An arginine on a β-strand of the target, its positive charge offered to the binder, is the landmark of this site. The target is a GreA/GreB transcription elongation factor C-terminal domain-containing protein from Gammaproteobacteria, and the binder is a nanobody.

Target sequence: MRHPFFFRGRPIDYACVISRVENLAAGCGLTRAAINCTIRYLDLSSGKRQVITLTQPTEANPSAGLVSILSPLGAALLSSAEQEVVGVRILGMERKLRVLDVHR

Starting nanobody: QVQLVESGGGLVQPGGSLRLSCAASGSVSKLNEMGWYRQAPGEQRESVASMSYKGYTYYADSVKGRFTISRDNAKNTVALQMNSLKPEDTAVYYCHAVSLGRGSALEYWGQGTQVTVSS

Predicted complex (target, then binder):
């Protein structure tokens, strides 16, 4: 049975069946961010660009750009695609991020 | 290794126009984004305009409506048409490009070209 999947409140394209379990080592499918994807994004309030790689929590190392999918930033970017705008609260400040690139 | 070569800077009167050009050469992989930064004396370098490989654009608020970025993916060139120039646009303009790989982004910078807007 094929259903729209929701991950952290985001609908996933029904034609691309990607689940959290199936996505662990396989990458993004439709260029959506998953574990081991590299994401470049623009912080719309500061105009600054950042590059991170989504990781499972045990592999996180924020100073090296390895961001846990359970962190606020990682969770906000998980399952995002190019040109999507996601909101996240970091250090008490609401930030809007535009996804520029997703690379598996 | 990618090298960016800029051209088109110079001195222009307020209200005038300039066109900056930049070409990427070397072992050129896909450049996910090409664009322009600028830096005035005593200021931090700031993004002016950029264009993704797919054609999505970004413009700083200070230049929207006056500057137009264009890109030729086949030639790996980017250009910035700067119209209605103001003294505040005076800066060194740097071509910038990004190639996104697994786990990292590679950034490339040009040498910079001076743009001076003065009567």

All structures and outcomes here are computed predictions of the interface, not measurements. Numbering runs sequentially along each chain, without an antibody scheme.

That arginine is the target's R40. At the start, the binder's E33 in CDR1 forms salt bridges with it and with the target's R49. CDR2 lies against the target's L42, E82 and Q83, while the binder's L100 in CDR3 rests on the target's T38, V51, D101 and H103. Each round alters the working design, the best so far, and is judged against it. Replacements are always in the binder and are dropped unless noted.

The first round tries E33D, and the predicted effect on binding is neutral. The shorter acid keeps the salt bridge to the target's R40, but loses R49 and sits near the like charge of D101. The binder's L100 also slips off the target's D101. Retaining the R40 pairing may be enough to hold the design level.

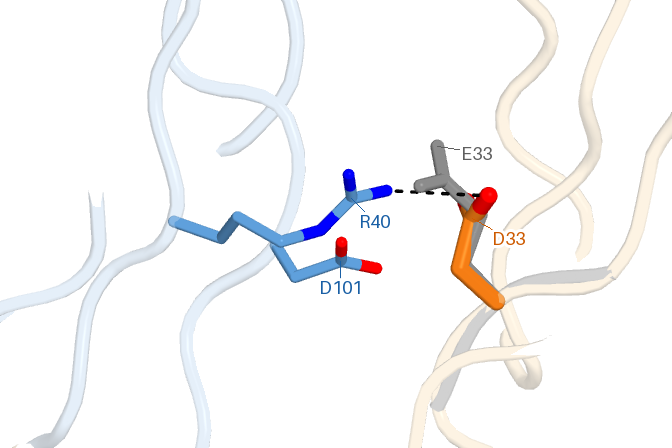
E33D by the target's R40 and D101, with the old binder laid onto the new pose, the old side chain gray, the new one orange and target residues blue. Only one of the repeated predictions is pictured each time, with dashes for its possible hydrogen bonds; some don't hold up in repeat predictions, and the text doesn't count them.

When E33D is applied together with S50D in CDR2, binding is expected to strengthen greatly. Position 50 trades a hydrogen bond to the target's R49 for a salt bridge to R40, which D33 also pairs with. Since E33D alone is neutral, the gain probably comes from the added acid, at least in the company of D33. Both replacements enter the working design.

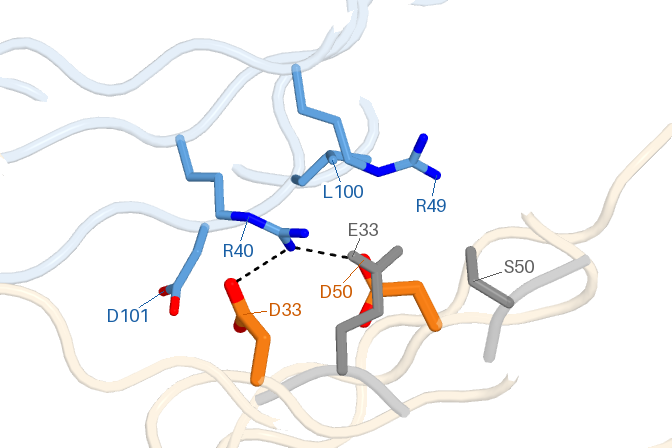
E33D and S50D with the target's R40, R49 and D101.

D50S with Y56F, both in CDR2, yields a looser binder in the prediction. F56 lies against the target's E82 and Q83 as the tyrosine does, but S50 finds no lasting partner, and the binder's D33 and L100 stop packing against the target's D101. The lost R40 salt bridge is the likelier cause, though the replacements are not separated.

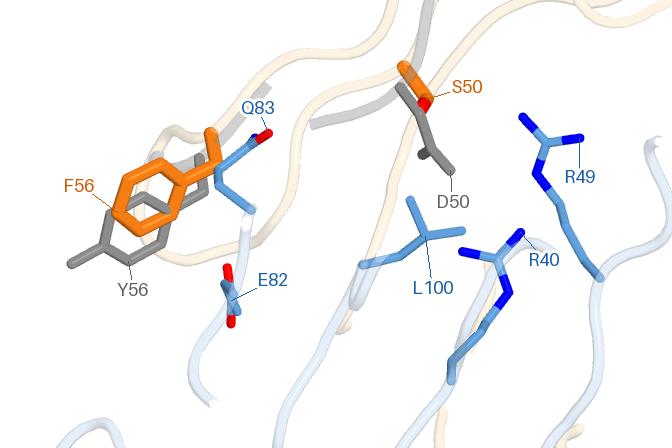
Y56F and D50S with the target's R40, R49, E82 and Q83.

Modelling places N32T with Y58I far below the working design. In CDR1, position 32 moves its hydrogen bond from the target's H103 to D101. In CDR2, Y58 lies across the target's L42 and R98, whereas the smaller isoleucine only grazes the target's L100. Either change could contribute.

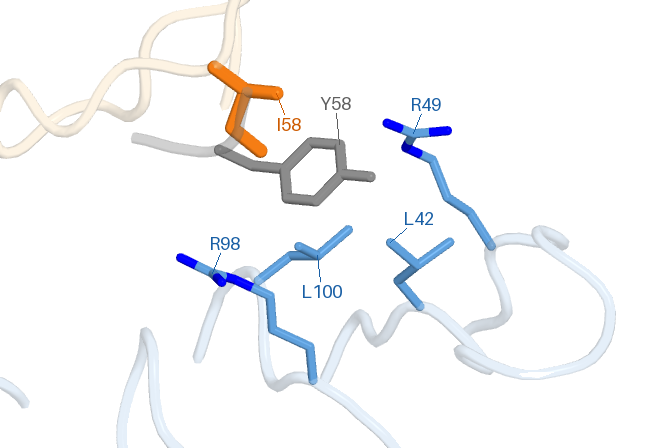
Y58I with the target's L42, R98 and L100.

With G103S in CDR3, predicted binding comes out much weaker. The glycine's backbone hydrogen-bonds to the target's T53, and the serine variant cannot be placed reliably on the target. Plausibly this close approach leaves no room for a side chain, or needs a backbone shape that favors glycine.

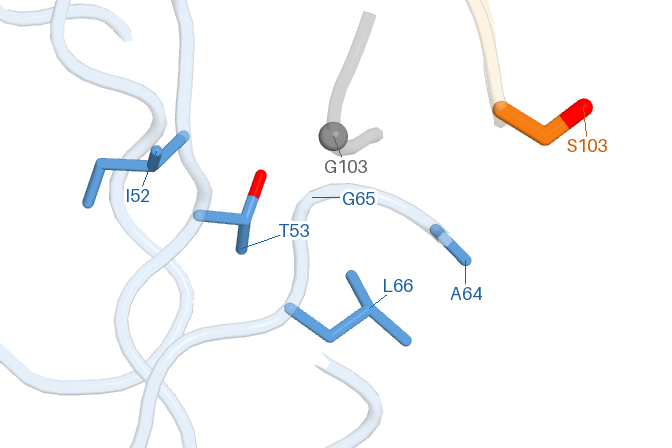
G103S laid onto the earlier design's pose, near the target's T53, A64, G65 and L66.

The computed effect of K54L with H96V is a large reduction in binding. K54 in CDR2 hydrogen-bonds to the target's T31, which a leucine side chain cannot do, and H96 at the base of CDR3 only brushes the target's R40. The variant has no dependable binding position, so the blame cannot be divided.

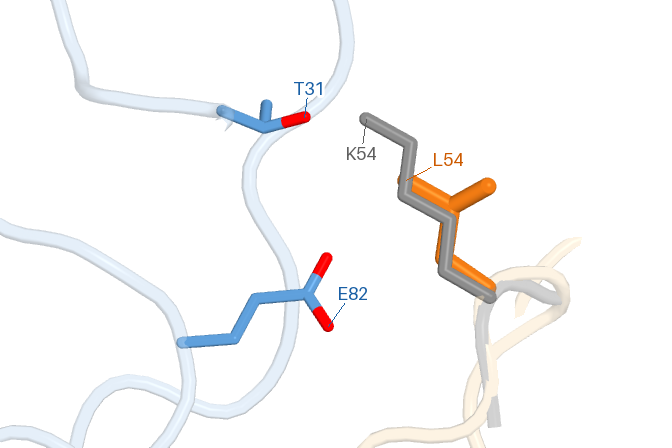
K54L laid onto the earlier design's pose, near the target's T31 and E82.

When N32S and T57N are applied, binding should weaken. S32 bonds to the target's D101 instead of H103, as threonine does. In CDR2, the backbone hydrogen bond from T57 to the target's Q83 gives way to glancing contact with Q83 and R98. Asparagine may suit position 32 because it reaches H103, but neither substitute is tested alone.

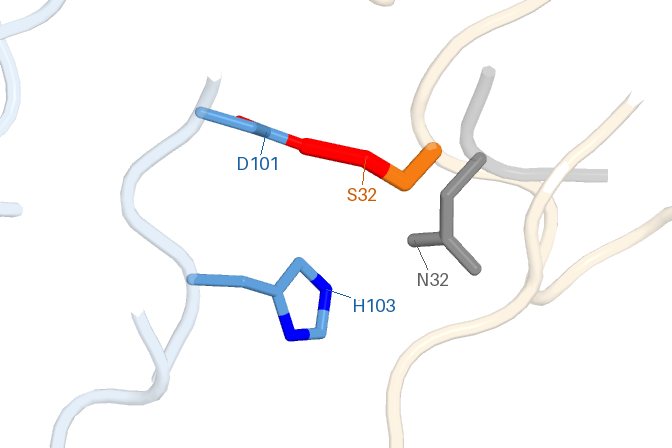
N32S with the target's D101 and H103.

Y58M yields a binder predicted to hold the target more loosely. Methionine keeps contact with the target's R98 and picks up the target's L100, but leaves L42. A flexible chain seems a poorer match for this surface than tyrosine's broad, rigid side chain.

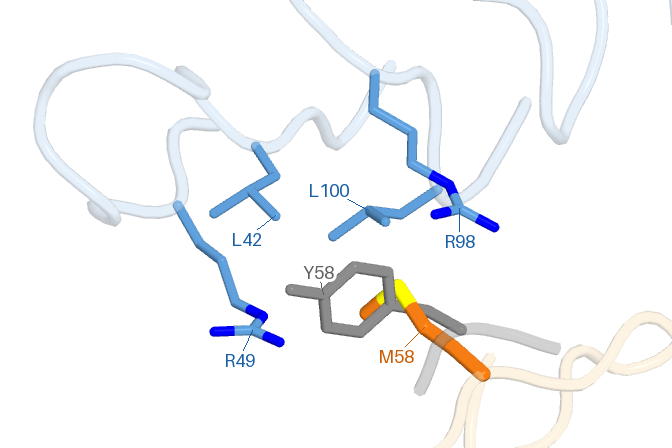
Y58M with the target's L42, R98 and L100.

The calculation puts D33E, a return to the original residue, below the working design. Glutamate makes the same contacts as aspartate, but the binder's D50 loses its salt bridge to the target's R40. This suggests why length matters now and not in the first round: the shorter acid lets D50 share the arginine.

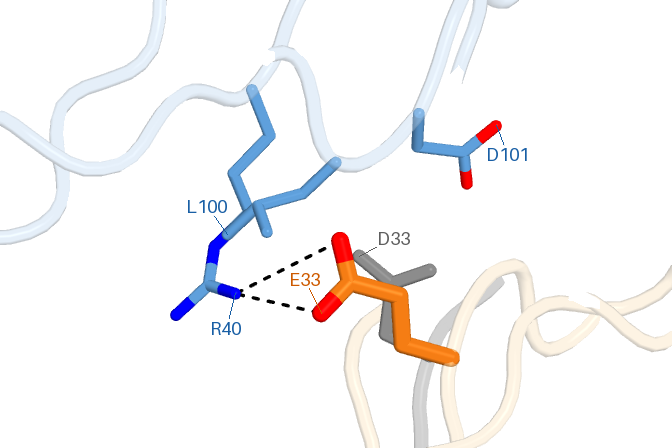
D33E with the target's R40 and D101.

With S52H and L100R, modelled binding comes out far weaker. S52 in CDR2 hydrogen-bonds to the target's E82, and the binder's L100 nestles among the target's T38, R40, V51, D101 and H103. No convincing complex emerges. Histidine may crowd the first spot, and arginine would bring a positive charge close to R40.

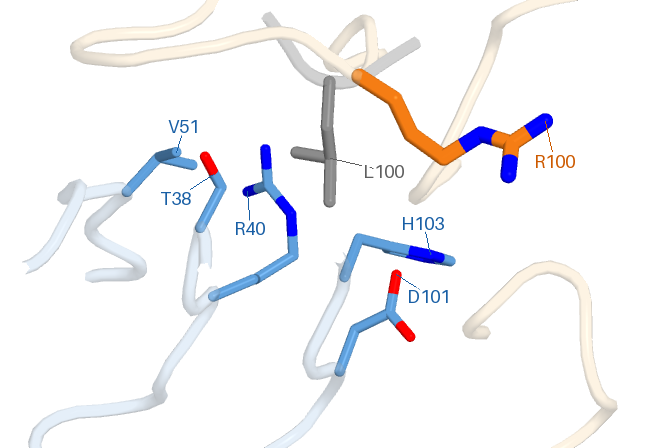
L100R with the target's T38, R40, V51, D101 and H103.

The predicted effect of K54I with L100R is a steep reduction. Isoleucine cannot supply the lysine's hydrogen bond to the target's T31, and the binder's placement is again uncertain. L100R recurs as a suspect, but so does a hydrophobic residue at 54.

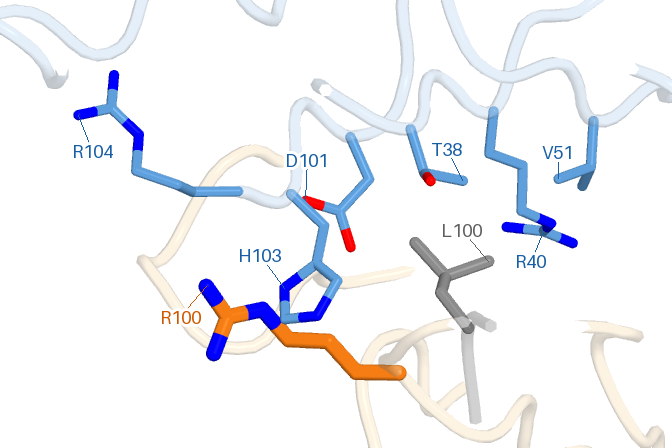
L100R laid onto the earlier design's pose, among the target's T38, R40, V51, D101 and H103.

When D33E is combined with L100I, binding is expected to weaken sharply, and the model settles on no trustworthy arrangement. D33E alone costs less, so isoleucine probably adds to the damage. Its branch next to the backbone may fit poorly where leucine reaches between the target's T38, V51 and H103.

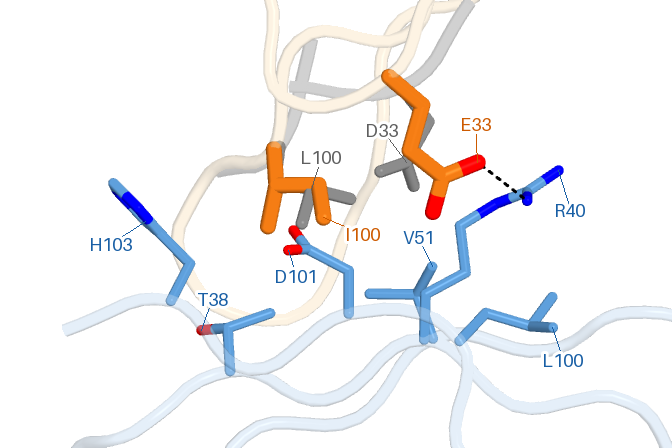
L100I and D33E with the target's T38, R40, V51, D101 and H103.

T57A with G101Q in CDR3 yields a tighter binder in the model. A57 gives up the backbone hydrogen bond to the target's Q83, and Q101 keeps the glycine's backbone bond to the target's T38. These contacts do not explain the gain, and neither replacement can be credited alone. Both are carried forward.

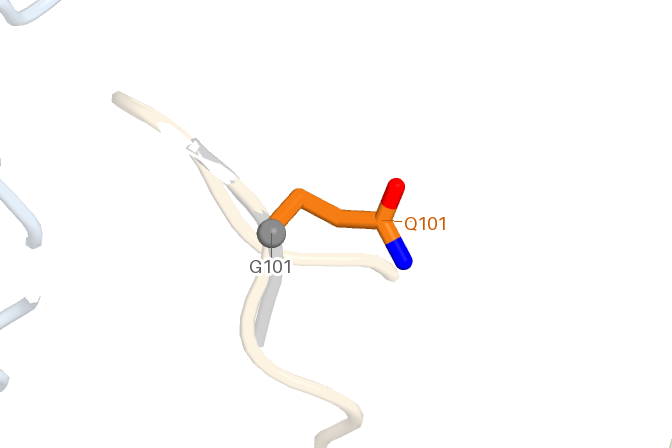
G101Q, with no target residue close enough to be drawn.

The prediction places D50Y with Y58F far below the working design, with no reliable docking. D50, by now paired with both the target's R40 and R49, loses its charge and gains bulk. Y58, now against the target's R98 and L100, loses only its hydroxyl. The more drastic change at 50 is the likelier culprit.

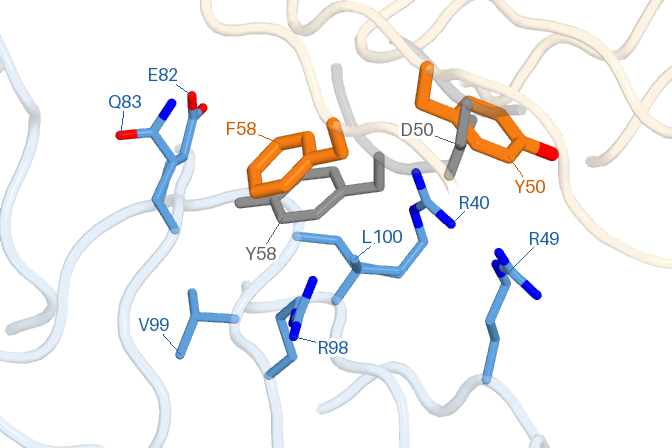
Y58F and D50Y with the target's R40, R49, R98 and L100.

With L100F, computed binding comes out about equal to that of the working design. The ring touches the same target residues as leucine, although the binder's Q101 loses its backbone bond to the target's T38. The patch apparently accepts a larger hydrophobic group without rewarding it, so leucine stays.

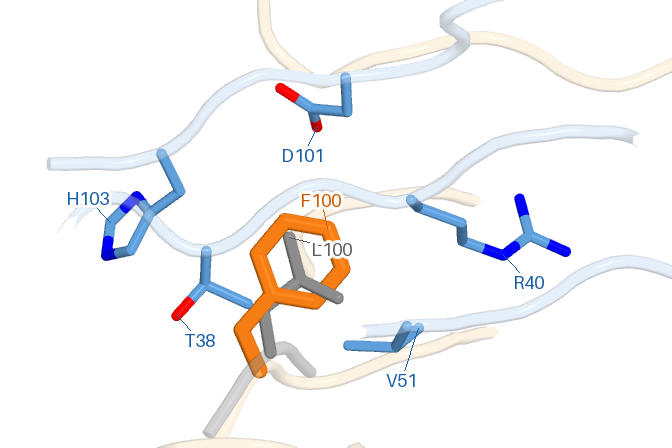
L100F with the target's T38, R40, V51, D101 and H103.

The predicted effect of Y56S is an improvement. Tyrosine rests against the target's L30, E82 and Q83, while serine gives up L30 but hydrogen-bonds to the other two and stays snug against them. A short hydroxyl side chain seems to suit this polar pair better than a ring, even though the binder's A105 leaves the target's V51. Y56S joins the working design.

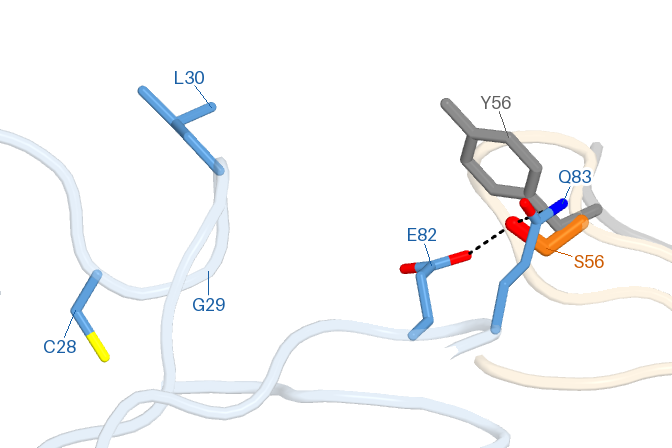
Y56S with the target's L30, E82 and Q83.

When Q101R and R102N are applied in CDR3, binding should weaken greatly, and the complex becomes too uncertain to read. Q101 bonds to the target's T38 through its backbone. R102 hydrogen-bonds to the target's N36, lies on T53 and L66, and forms a salt bridge with E59. Asparagine lacks that reach and charge, and a neighboring arginine apparently cannot stand in, though Q101R may do harm of its own.

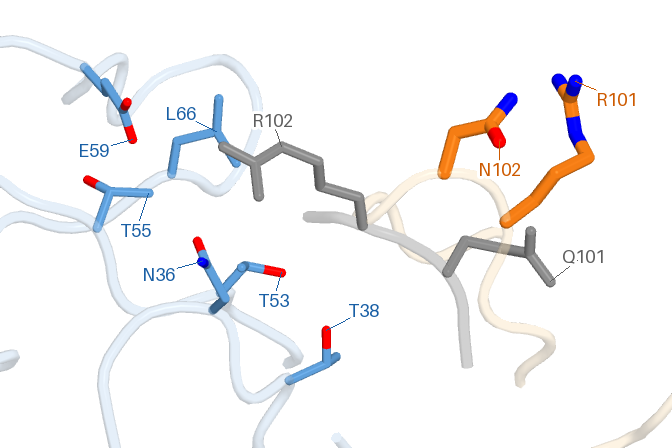
R102N and Q101R with the target's N36, T38, T53, E59 and L66.

The best design overall carries E33D, S50D, Y56S, T57A and G101Q. It is predicted to bind far better than the start, with a confidently modelled interface.

Final nanobody: QVQLVESGGGLVQPGGSLRLSCAASGSVSKLNDMGWYRQAPGEQRESVADMSYKGSAYYADSVKGRFTISRDNAKNTVALQMNSLKPEDTAVYYCHAVSLQRGSALEYWGQGTQVTVSS

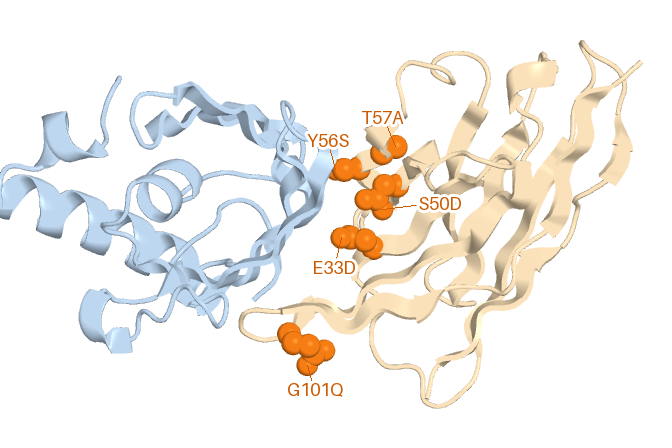
The whole final complex, with the target pale blue, the binder pale orange and side chains that differ from the start as orange spheres.

Above all, the predictions favor short acids at binder positions 33 and 50, sharing the target's R40. In CDR2 they favor serine at 56 for the target's E82 and Q83, and tyrosine at 58 beside the target's L42 and R98. In CDR3 they favor leucine or phenylalanine at 100 over the target's T38 and V51, and glycine at 103 against the target's T53. A57 and Q101 help as a pair, for unclear reasons. The binder's N32, S52, K54 and R102 make polar contacts that look worth keeping, though each is changed only alongside another residue. The predictions argue against lengthening the acid at 33 once D50 is present, replacing Y58 with an aliphatic residue, or adding a side chain at 103, and, less directly, against removing the charge at 50 or putting arginine or isoleucine at 100.